Side-chain swaps in a minibinder against an ArsR family regulator

The target is an ArsR family transcriptional regulator from Methylobacteriaceae, or possibly one domain of it: MRLTLDQFGDWIVDPIEIAIRLNMTELHLRFLMKLGLVTSRIEAGSGDDEGRSRVTIRTHQIAWQGVFDEAGDLLSERQL

The starting design is a minibinder of 83 residues: NKNMAKLAYRAFMNLKRRLDVIVSDPSLSRKEKEKLGEEEVKRFYEEIKEVLKEKGRPKAKVRIELTIYDDDTLDLSLDVRWQ

The two are predicted to dock like this:
Amino acid sequence: MRLTLDQFGDWIVDPIEIAIRLNMTELHLRFLMKLGLVTSRIEAGSGDDEGRSRVTIRTHQIAWQGVFDEAGDLLSERQL
Amino acid sequence: NKNMAKLAYRAFMNLKRRLDVIVSDPSLSRKEKEKLGEEEVKRFYEEIKEVLKEKGRPKAKVRIELTIYDDDTLDLSLDVRWQ
Repeated sequence: MRLTLDQFGDWIVDPIEIAIRLNMTELHLRFLMKLGLVTSRIEAGSGDDEGRSRVTIRTHQIAWQGVFDEAGDLLSERQL
Repeated sequence: NKNMAKLAYRAFMNLKRRLDVIVSDPSLSRKEKEKLGEEEVKRFYEEIKEVLKEKGRPKAKVRIELTIYDDDTLDLSLDVRWQ
């Protein structure tokens, strides 16, 4: 998975791929987004993690977290 | 990936690089580091605003959280909430 905005500029990550990881449809995810029930956080890495970032996408039920390199390519991921 | 979707990410990573230079400068006081850091965050907001405007919309609230520690390190994060 790669950090990208969709064609409407809403996402750092592909909504289809995120919806799968959150166990929901893309339509359901977009509905939650419209209600303000989805948050995203990007944390810049330092020291040994320099040039990397950690993205956390959270709903009320589950969250997903991915670590990306400087080019925006996914290095690792986990469900919280 | 070279598409517009990576511009916001690149701006955030560039902001981190610039803040590292400021925070690690031993000639700057704590207050000077905070002032320069705030100015860099304001520049980032203007850059992000242009990227979002180019996409023809969107209604996202973006918040930068910058923490500068006494040991000349920092934490930088970006929160996004869509409307």

At the starting site, binder L76, L78 and V80 pair their backbones with target A44, I42 and S40, joining a strand from each protein. Binder E65 and D79 form salt bridges with target R41. The binder's first helix lays Y9, F12, M13 and K16 beside the paired strands, and binder W82 rests on target M33. All structures and binding changes here are computed, not measured, with each outcome reflecting how a structure prediction model scores the interface.

Each variant is made from the running best, initially the starting design. The first, F12K/D79Q, scores far below it. Binder F12 had packed against target I42 and A44, and D79 had paired with target R41. The swaps put a charge on a nonpolar patch and remove a salt bridge. Either could hurt, but the model cannot place this variant reliably, so its contacts are unknown.

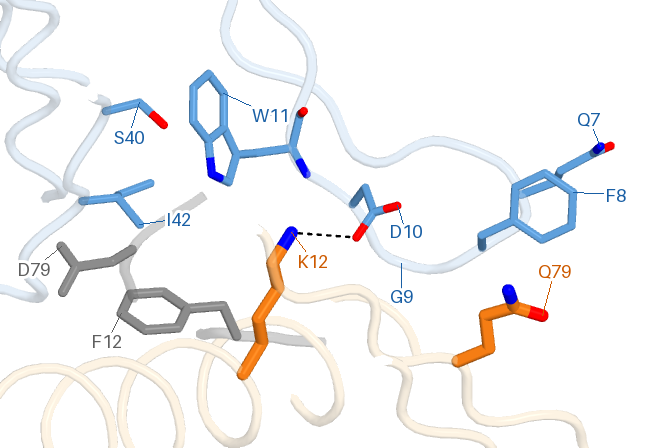
F12K/D79Q near target W11, S40 and I42, with old side chains in gray, new ones in orange and target residues in blue. In every panel, a dashed line is a polar contact in that particular model; the text goes by what most predictions agree on, which may be fewer bonds.

W82R is predicted to destabilize the complex severely. Tryptophan had covered target M33, and with arginine no dependable binding mode emerges. Since this is a single swap, it suggests that the methionine needs a broad nonpolar partner, which a flexible, charged side chain cannot supply.

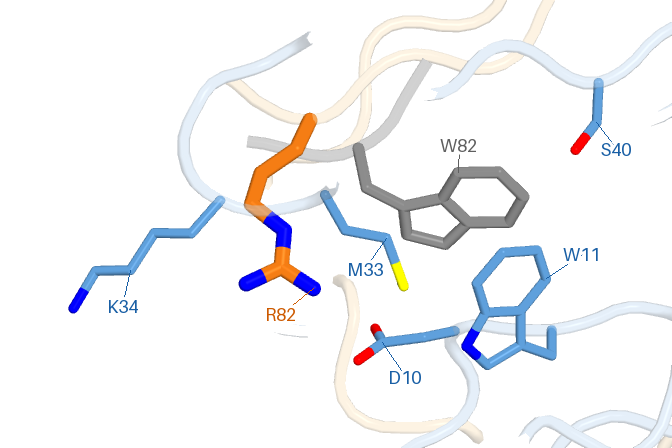
W82R, laid onto the earlier design's pose, near target M33, K34 and S40.

K6G/K16M is far inferior by the score. Glycine removes a positive charge near target R2, which seems harmless, though it also loosens the backbone. Binder K16, however, had packed on target A44, hydrogen-bonded to the G45 backbone and S46, and formed a salt bridge with E50. Methionine could replace only the packing. That is a plausible cause, but the swaps come together and the new arrangement is uncertain.

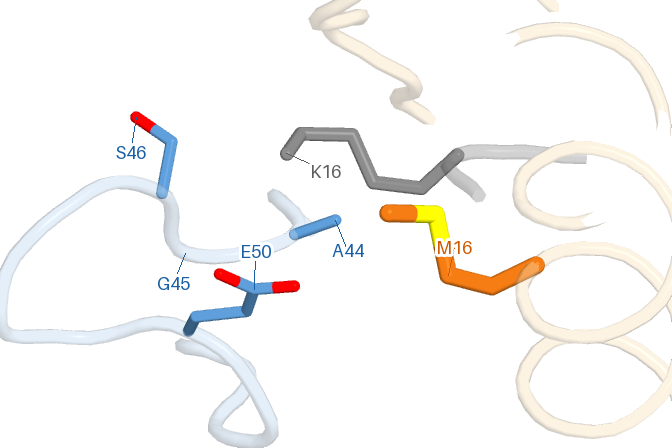
K16M beside target A44, G45, S46 and E50.

R57K/L78F/D79K is expected to be a much weaker binder, and it yields no trustworthy structure. Binder R57 had only grazed the target, whereas L78 had packed on target I42 within the strand pairing. Phenylalanine adds bulk there, and K79 puts a like charge where target R41 had an acidic partner. Crowding and repulsion may both contribute.

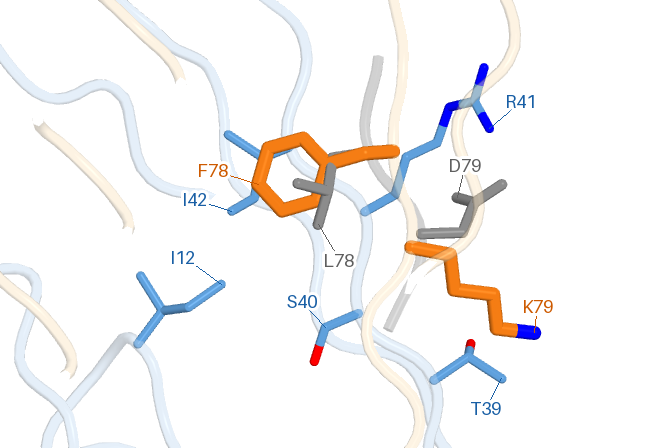
L78F/D79K, laid onto the earlier design's pose, along target T39 to I42.

N3R/K6R is predicted to be strongly deleterious. Binder N3 had no lasting contact, and arginine at position 6 retains the positive charge that lay near target R2. The model is unsure where this variant sits, and the old contacts do not explain so large a loss.

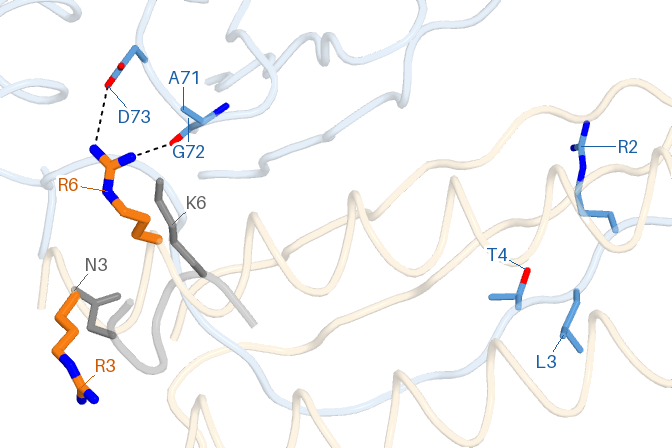
N3R/K6R near target R2, L3, T4 and D73.

E47Y scores above the starting design and becomes the running best. Position 47, in the binder's second helix, has no steady contact with the target before or after the swap. The binder shifts, however, and its W82 gains a backbone pairing with target V38, packing on T39 and a hydrogen bond to S40. The benefit appears to be indirect, coming through a longer strand pairing.

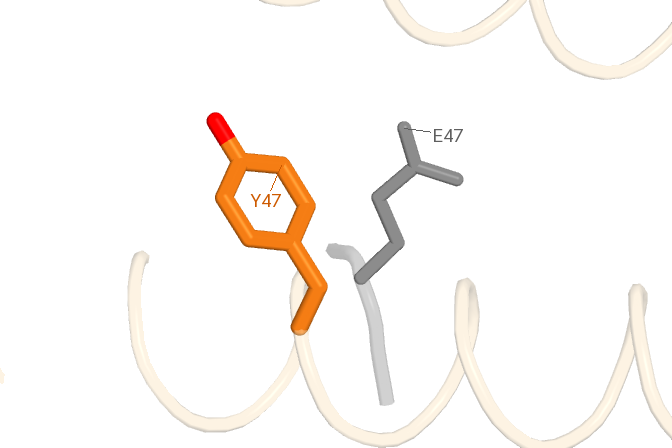
E47Y, with no target residue close enough to be drawn.

K2I/A5S/K6R is predicted to be neutral. In the running best, none of these binder loop positions holds the target steadily. With the swaps the binder moves, S5 packs on target D6 and hydrogen-bonds to its backbone, and R6 leans on target L5, while I2 stays free. New contacts need not improve a design, and these swaps are not kept.

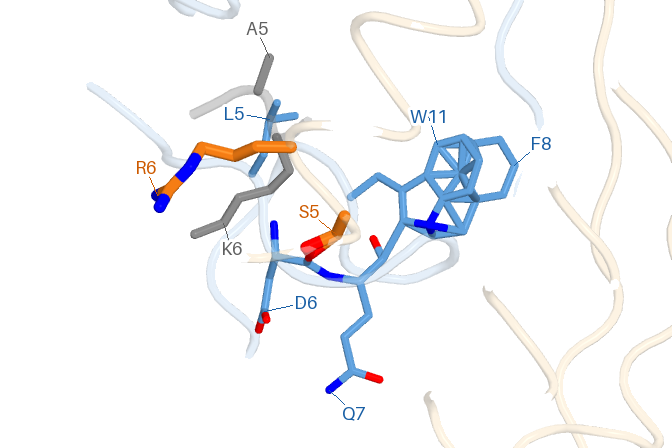
A5S/K6R near target L5, D6 and Q7, with the old binder laid onto the new pose.

K55F/Q83K scores far below the running best. Binder K55 had brushed target Q7 and D10, and phenylalanine only skims Q7, so its ring finds little to cover. Binder Q83 had packed on target G36, while lysine makes only glancing contact with M33 and K34. The binder also shifts, losing the salt bridge from its R17 to target E70. Lost packing and a positive charge near target K34 may both count against it.

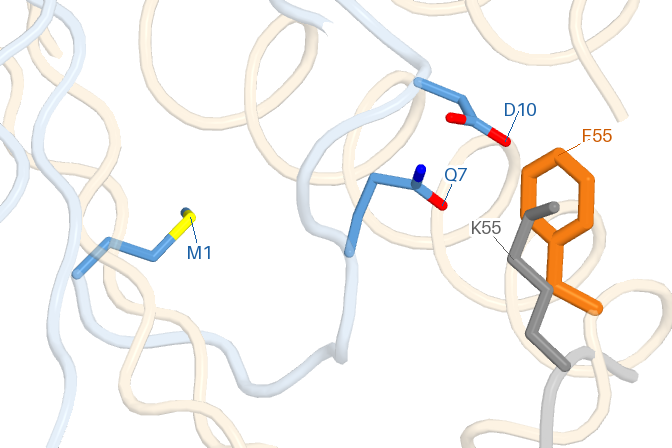
K55F near target M1, Q7 and D10.

M13E is predicted to destabilize the complex greatly, leaving the binder without a well-defined placement. Methionine, on the first helix, had lain against target G51. A glycine exposes a flat stretch of backbone that suits a pliable nonpolar side chain. Glutamate probably pays for burying its charge there, with acidic target E50 and E70 nearby.

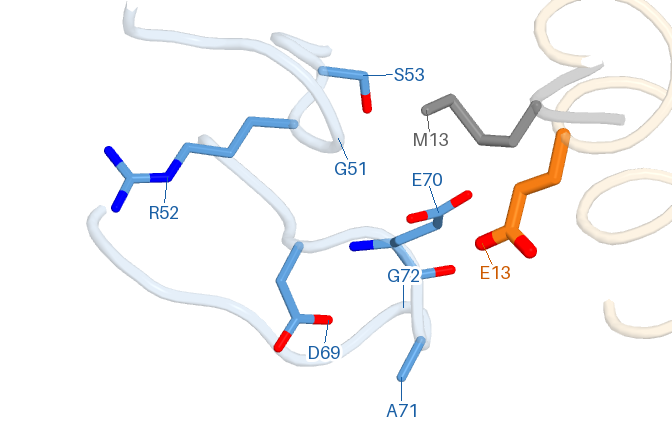
M13E, laid onto the earlier design's pose, near target G51, D69 and E70.

With F12Y, the design is expected to be a far weaker binder. Phenylalanine had packed on target I42 and A44, and tyrosine adds just a hydroxyl, yet the model no longer docks the binder with confidence. The likely reading is that this patch offers neither room nor a partner for a polar group, which also fits the variant containing F12K.

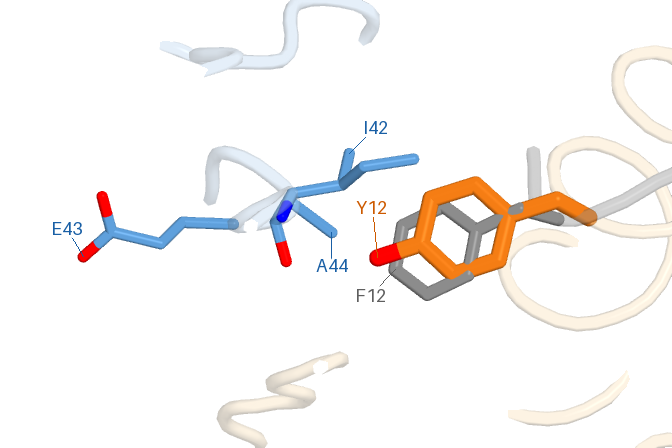
F12Y, laid onto the earlier design's pose, beside target I42, E43 and A44.

R57Y/D79T is superior by the score, and both swaps join E47Y in the running best. Binder R57 had hardly reached target R30 and M33, whereas tyrosine packs on M33, and aromatic rings generally sit well against methionine. T79 gives up the salt bridge to target R41 and only brushes S40 and R41. As the binder shifts, its Y9 also loses contact with target S53, D69 and G72. The new packing may outweigh these losses, though neither swap is tested alone.

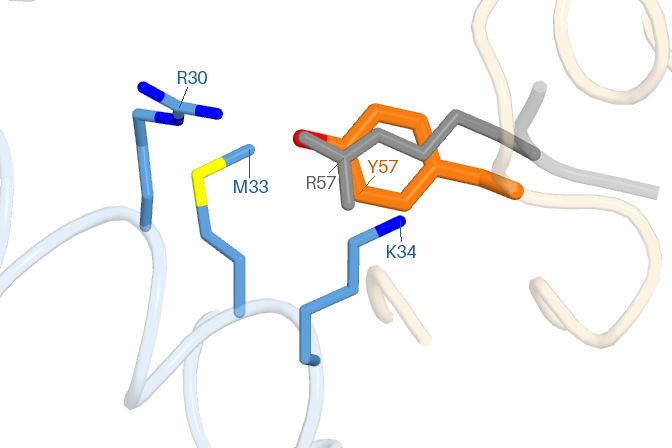
R57Y beside target R30, M33 and K34.

R81S/W82L is predicted to be highly deleterious. Binder R81 had packed on target G36 and T39 and hydrogen-bonded to the G36 backbone, and serine scarcely reaches them. L82 pairs its backbone with target G36 instead of V38, and loses tryptophan's packing on M33, V38 and T39 and its bond to S40. Binder Y57 also comes off M33. The smaller side chains seem unable to hold this end of the strand in place.

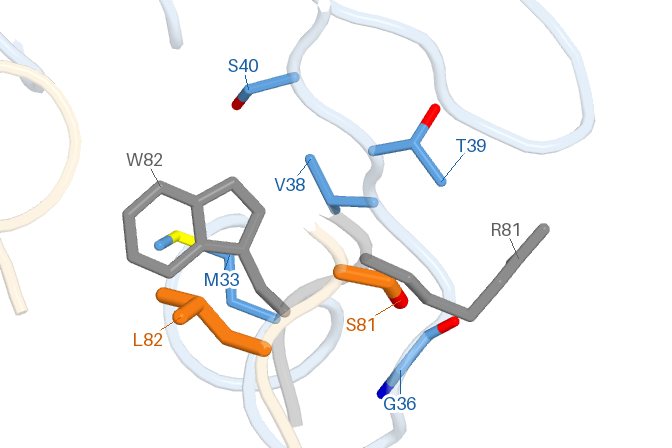
R81S/W82L near target M33, G36, V38, T39 and S40.

L74F/T79W scores about level with the running best and is not carried forward. On the binder's pairing strand, F74 adds packing and a backbone pairing to an existing bond with target S46, and W79 packs on target T39 where threonine had made little contact. In the shifted complex, binder Y9 and T73 reach target L3 and G47, but binder R17 loses its salt bridge to E70. The gains and the loss may cancel.

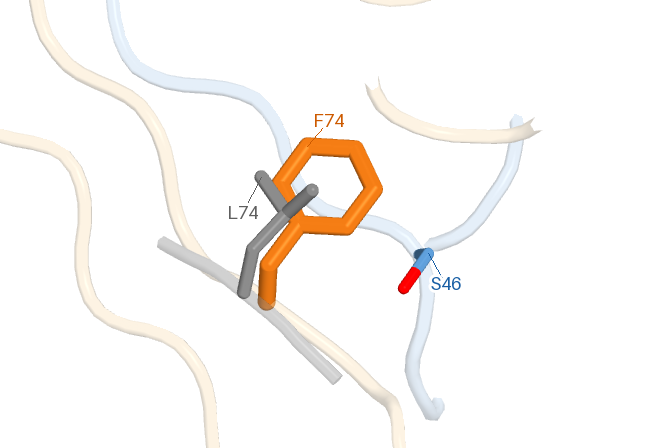
L74F beside target S46.

A11S/K55Y/W82F is predicted to be beneficial and becomes the running best. Binder helix positions 11 and 55 had no stable contacts, but S11 now hydrogen-bonds to target D10 and Y55 to target D6. Hydroxyls are good donors for such carboxylates. F82 keeps the packing on target M33 and V38 and the backbone pairing with V38, and packs on S40 in place of a hydrogen bond. The binder also resettles so that its A5 pairs with the target V13 backbone and touches P15, while its K6 forms a salt bridge with D10. Engaging the target's N-terminal region plausibly explains the gain, though no single swap can be credited.

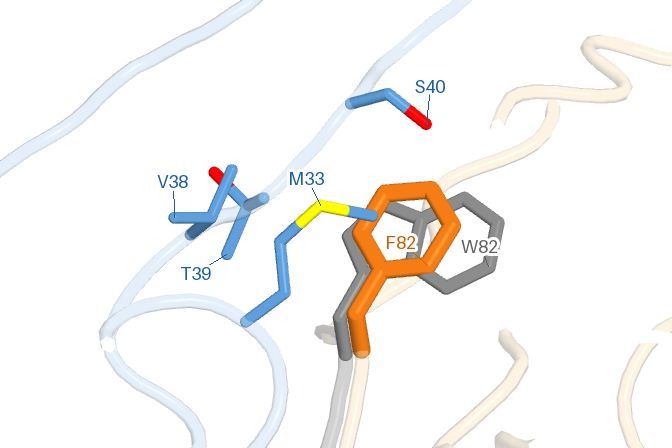
W82F among target M33, V38, T39 and S40.

A5I/V80I is predicted to be neutral, so the running best stands. Binder I5 keeps alanine's backbone bond to target V13 and extends its packing from P15 to V13, I18 and M33. I80 pairs with target S40 just as valine did. Binder Y9, R10 and Y55 gain packing, while Y57 loses its contact with target K34. The larger nonpolar footprint brings no clear return.

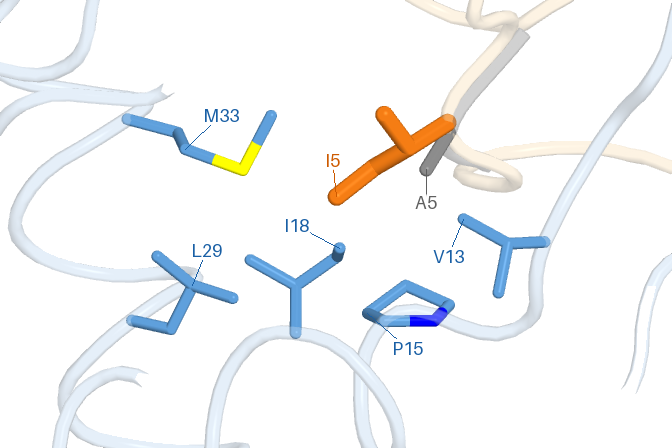
A5I near target V13, P15, I18, L29 and M33.

A5I/A8M is inferior by the score. Here I5 packs on target V13 and P15 but lacks the backbone bond to V13. Binder A8 had lightly touched target D10 and W11, and methionine finds no steady partner. Nearby, binder L7 and Y9 lose their packing on target V13 and F68, and R10 loses its bond to the G9 backbone. Added bulk may be unseating the binder's N-terminal loop.

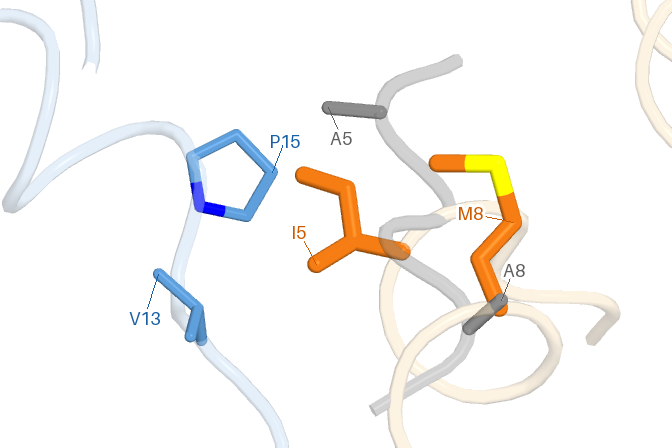
A5I/A8M near target V13 and P15, with the old binder laid onto the new pose.

A5I/V51K/L78F is expected to be a weaker binder. I5 packs on target P15, I18 and M33 but again lacks the V13 backbone bond. Position 51, in the second helix, makes no regular contact as either residue. F78 keeps its backbone pairing with target I42 and adds packing there. Meanwhile binder K6, R10 and F12 lose contacts with target D10, G9 and E43, respectively. The extra packing apparently does not repay the lost interactions.

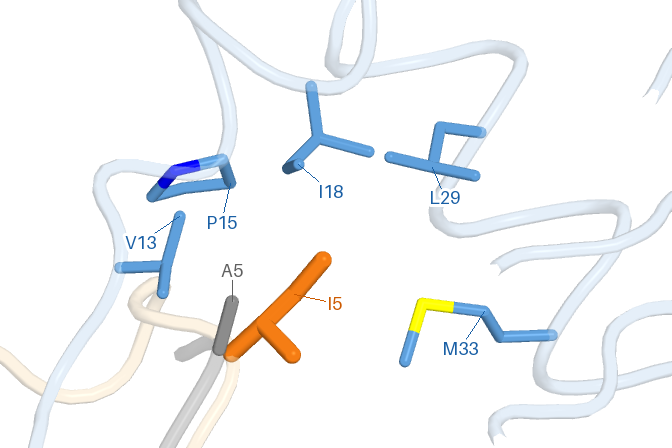
A5I with target V13, P15, I18, L29 and M33.

A5I/A8M/L78F scores far below the running best. As in A5I/A8M, I5 packs on target V13 and P15 without the backbone bond, M8 has no partner, and binder L7, Y9 and R10 lose the same contacts. The two variants differ only by L78F, which suggests that phenylalanine deepens the loss in this background. It still pairs with and packs on target I42, so the contacts do not show why.

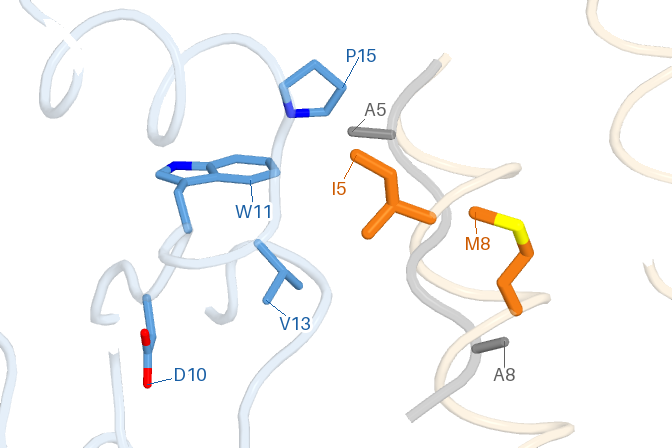
A5I/A8M near target D10, W11, V13 and P15.

The best design overall carries A11S/E47Y/K55Y/R57Y/D79T/W82F, scores far above the start and has a confidently predicted interface: NKNMAKLAYRSFMNLKRRLDVIVSDPSLSRKEKEKLGEEEVKRFYEYIKEVLKEYGYPKAKVRIELTIYDDDTLDLSLTVRFQ

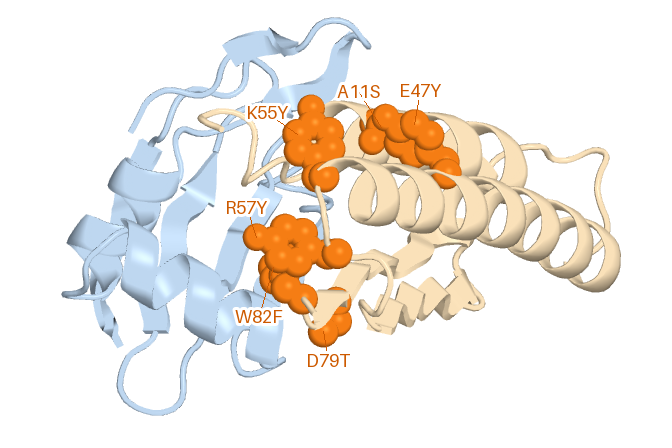
The whole final complex, with the target in pale blue, the binder in pale orange and side chains that differ from the start as orange spheres.

Against this target, the predictions favor a binder strand whose positions 76, 78, 80 and 82 pair with the backbone of target A44, I42, S40 and V38. At one end, they favor aromatic side chains at binder 57 and 82 around target M33, with R81 and Q83 retained near target G36. At the other, they favor phenylalanine at 12 on target I42 and A44, nonpolar methionine at 13 on G51, and lysine at 16 reaching E50. Position 79 need not be acidic: in the final model, threonine hydrogen-bonds to target R41 while binder E65 supplies the salt bridge.

For the target's acidic D6 and D10, the favored partners are hydrogen-bond donors and a positive charge, supplied by binder S11, Y47, Y55 and K6. Alanines at binder 5 and 8 suit a loop that pairs with the backbone of target W11 and V13.

The clearest things to avoid, from single swaps, are a hydroxyl on the ring at binder 12, an acid at 13 and arginine at 82. Combined swaps also argue against shrinking 81 and 82 to serine and leucine, removing the charge at 16, placing lysine at 79 or 83, and adding bulk at 8 or 78. In these predictions, extra packing is a poor trade when it comes with the loss of backbone hydrogen bonds.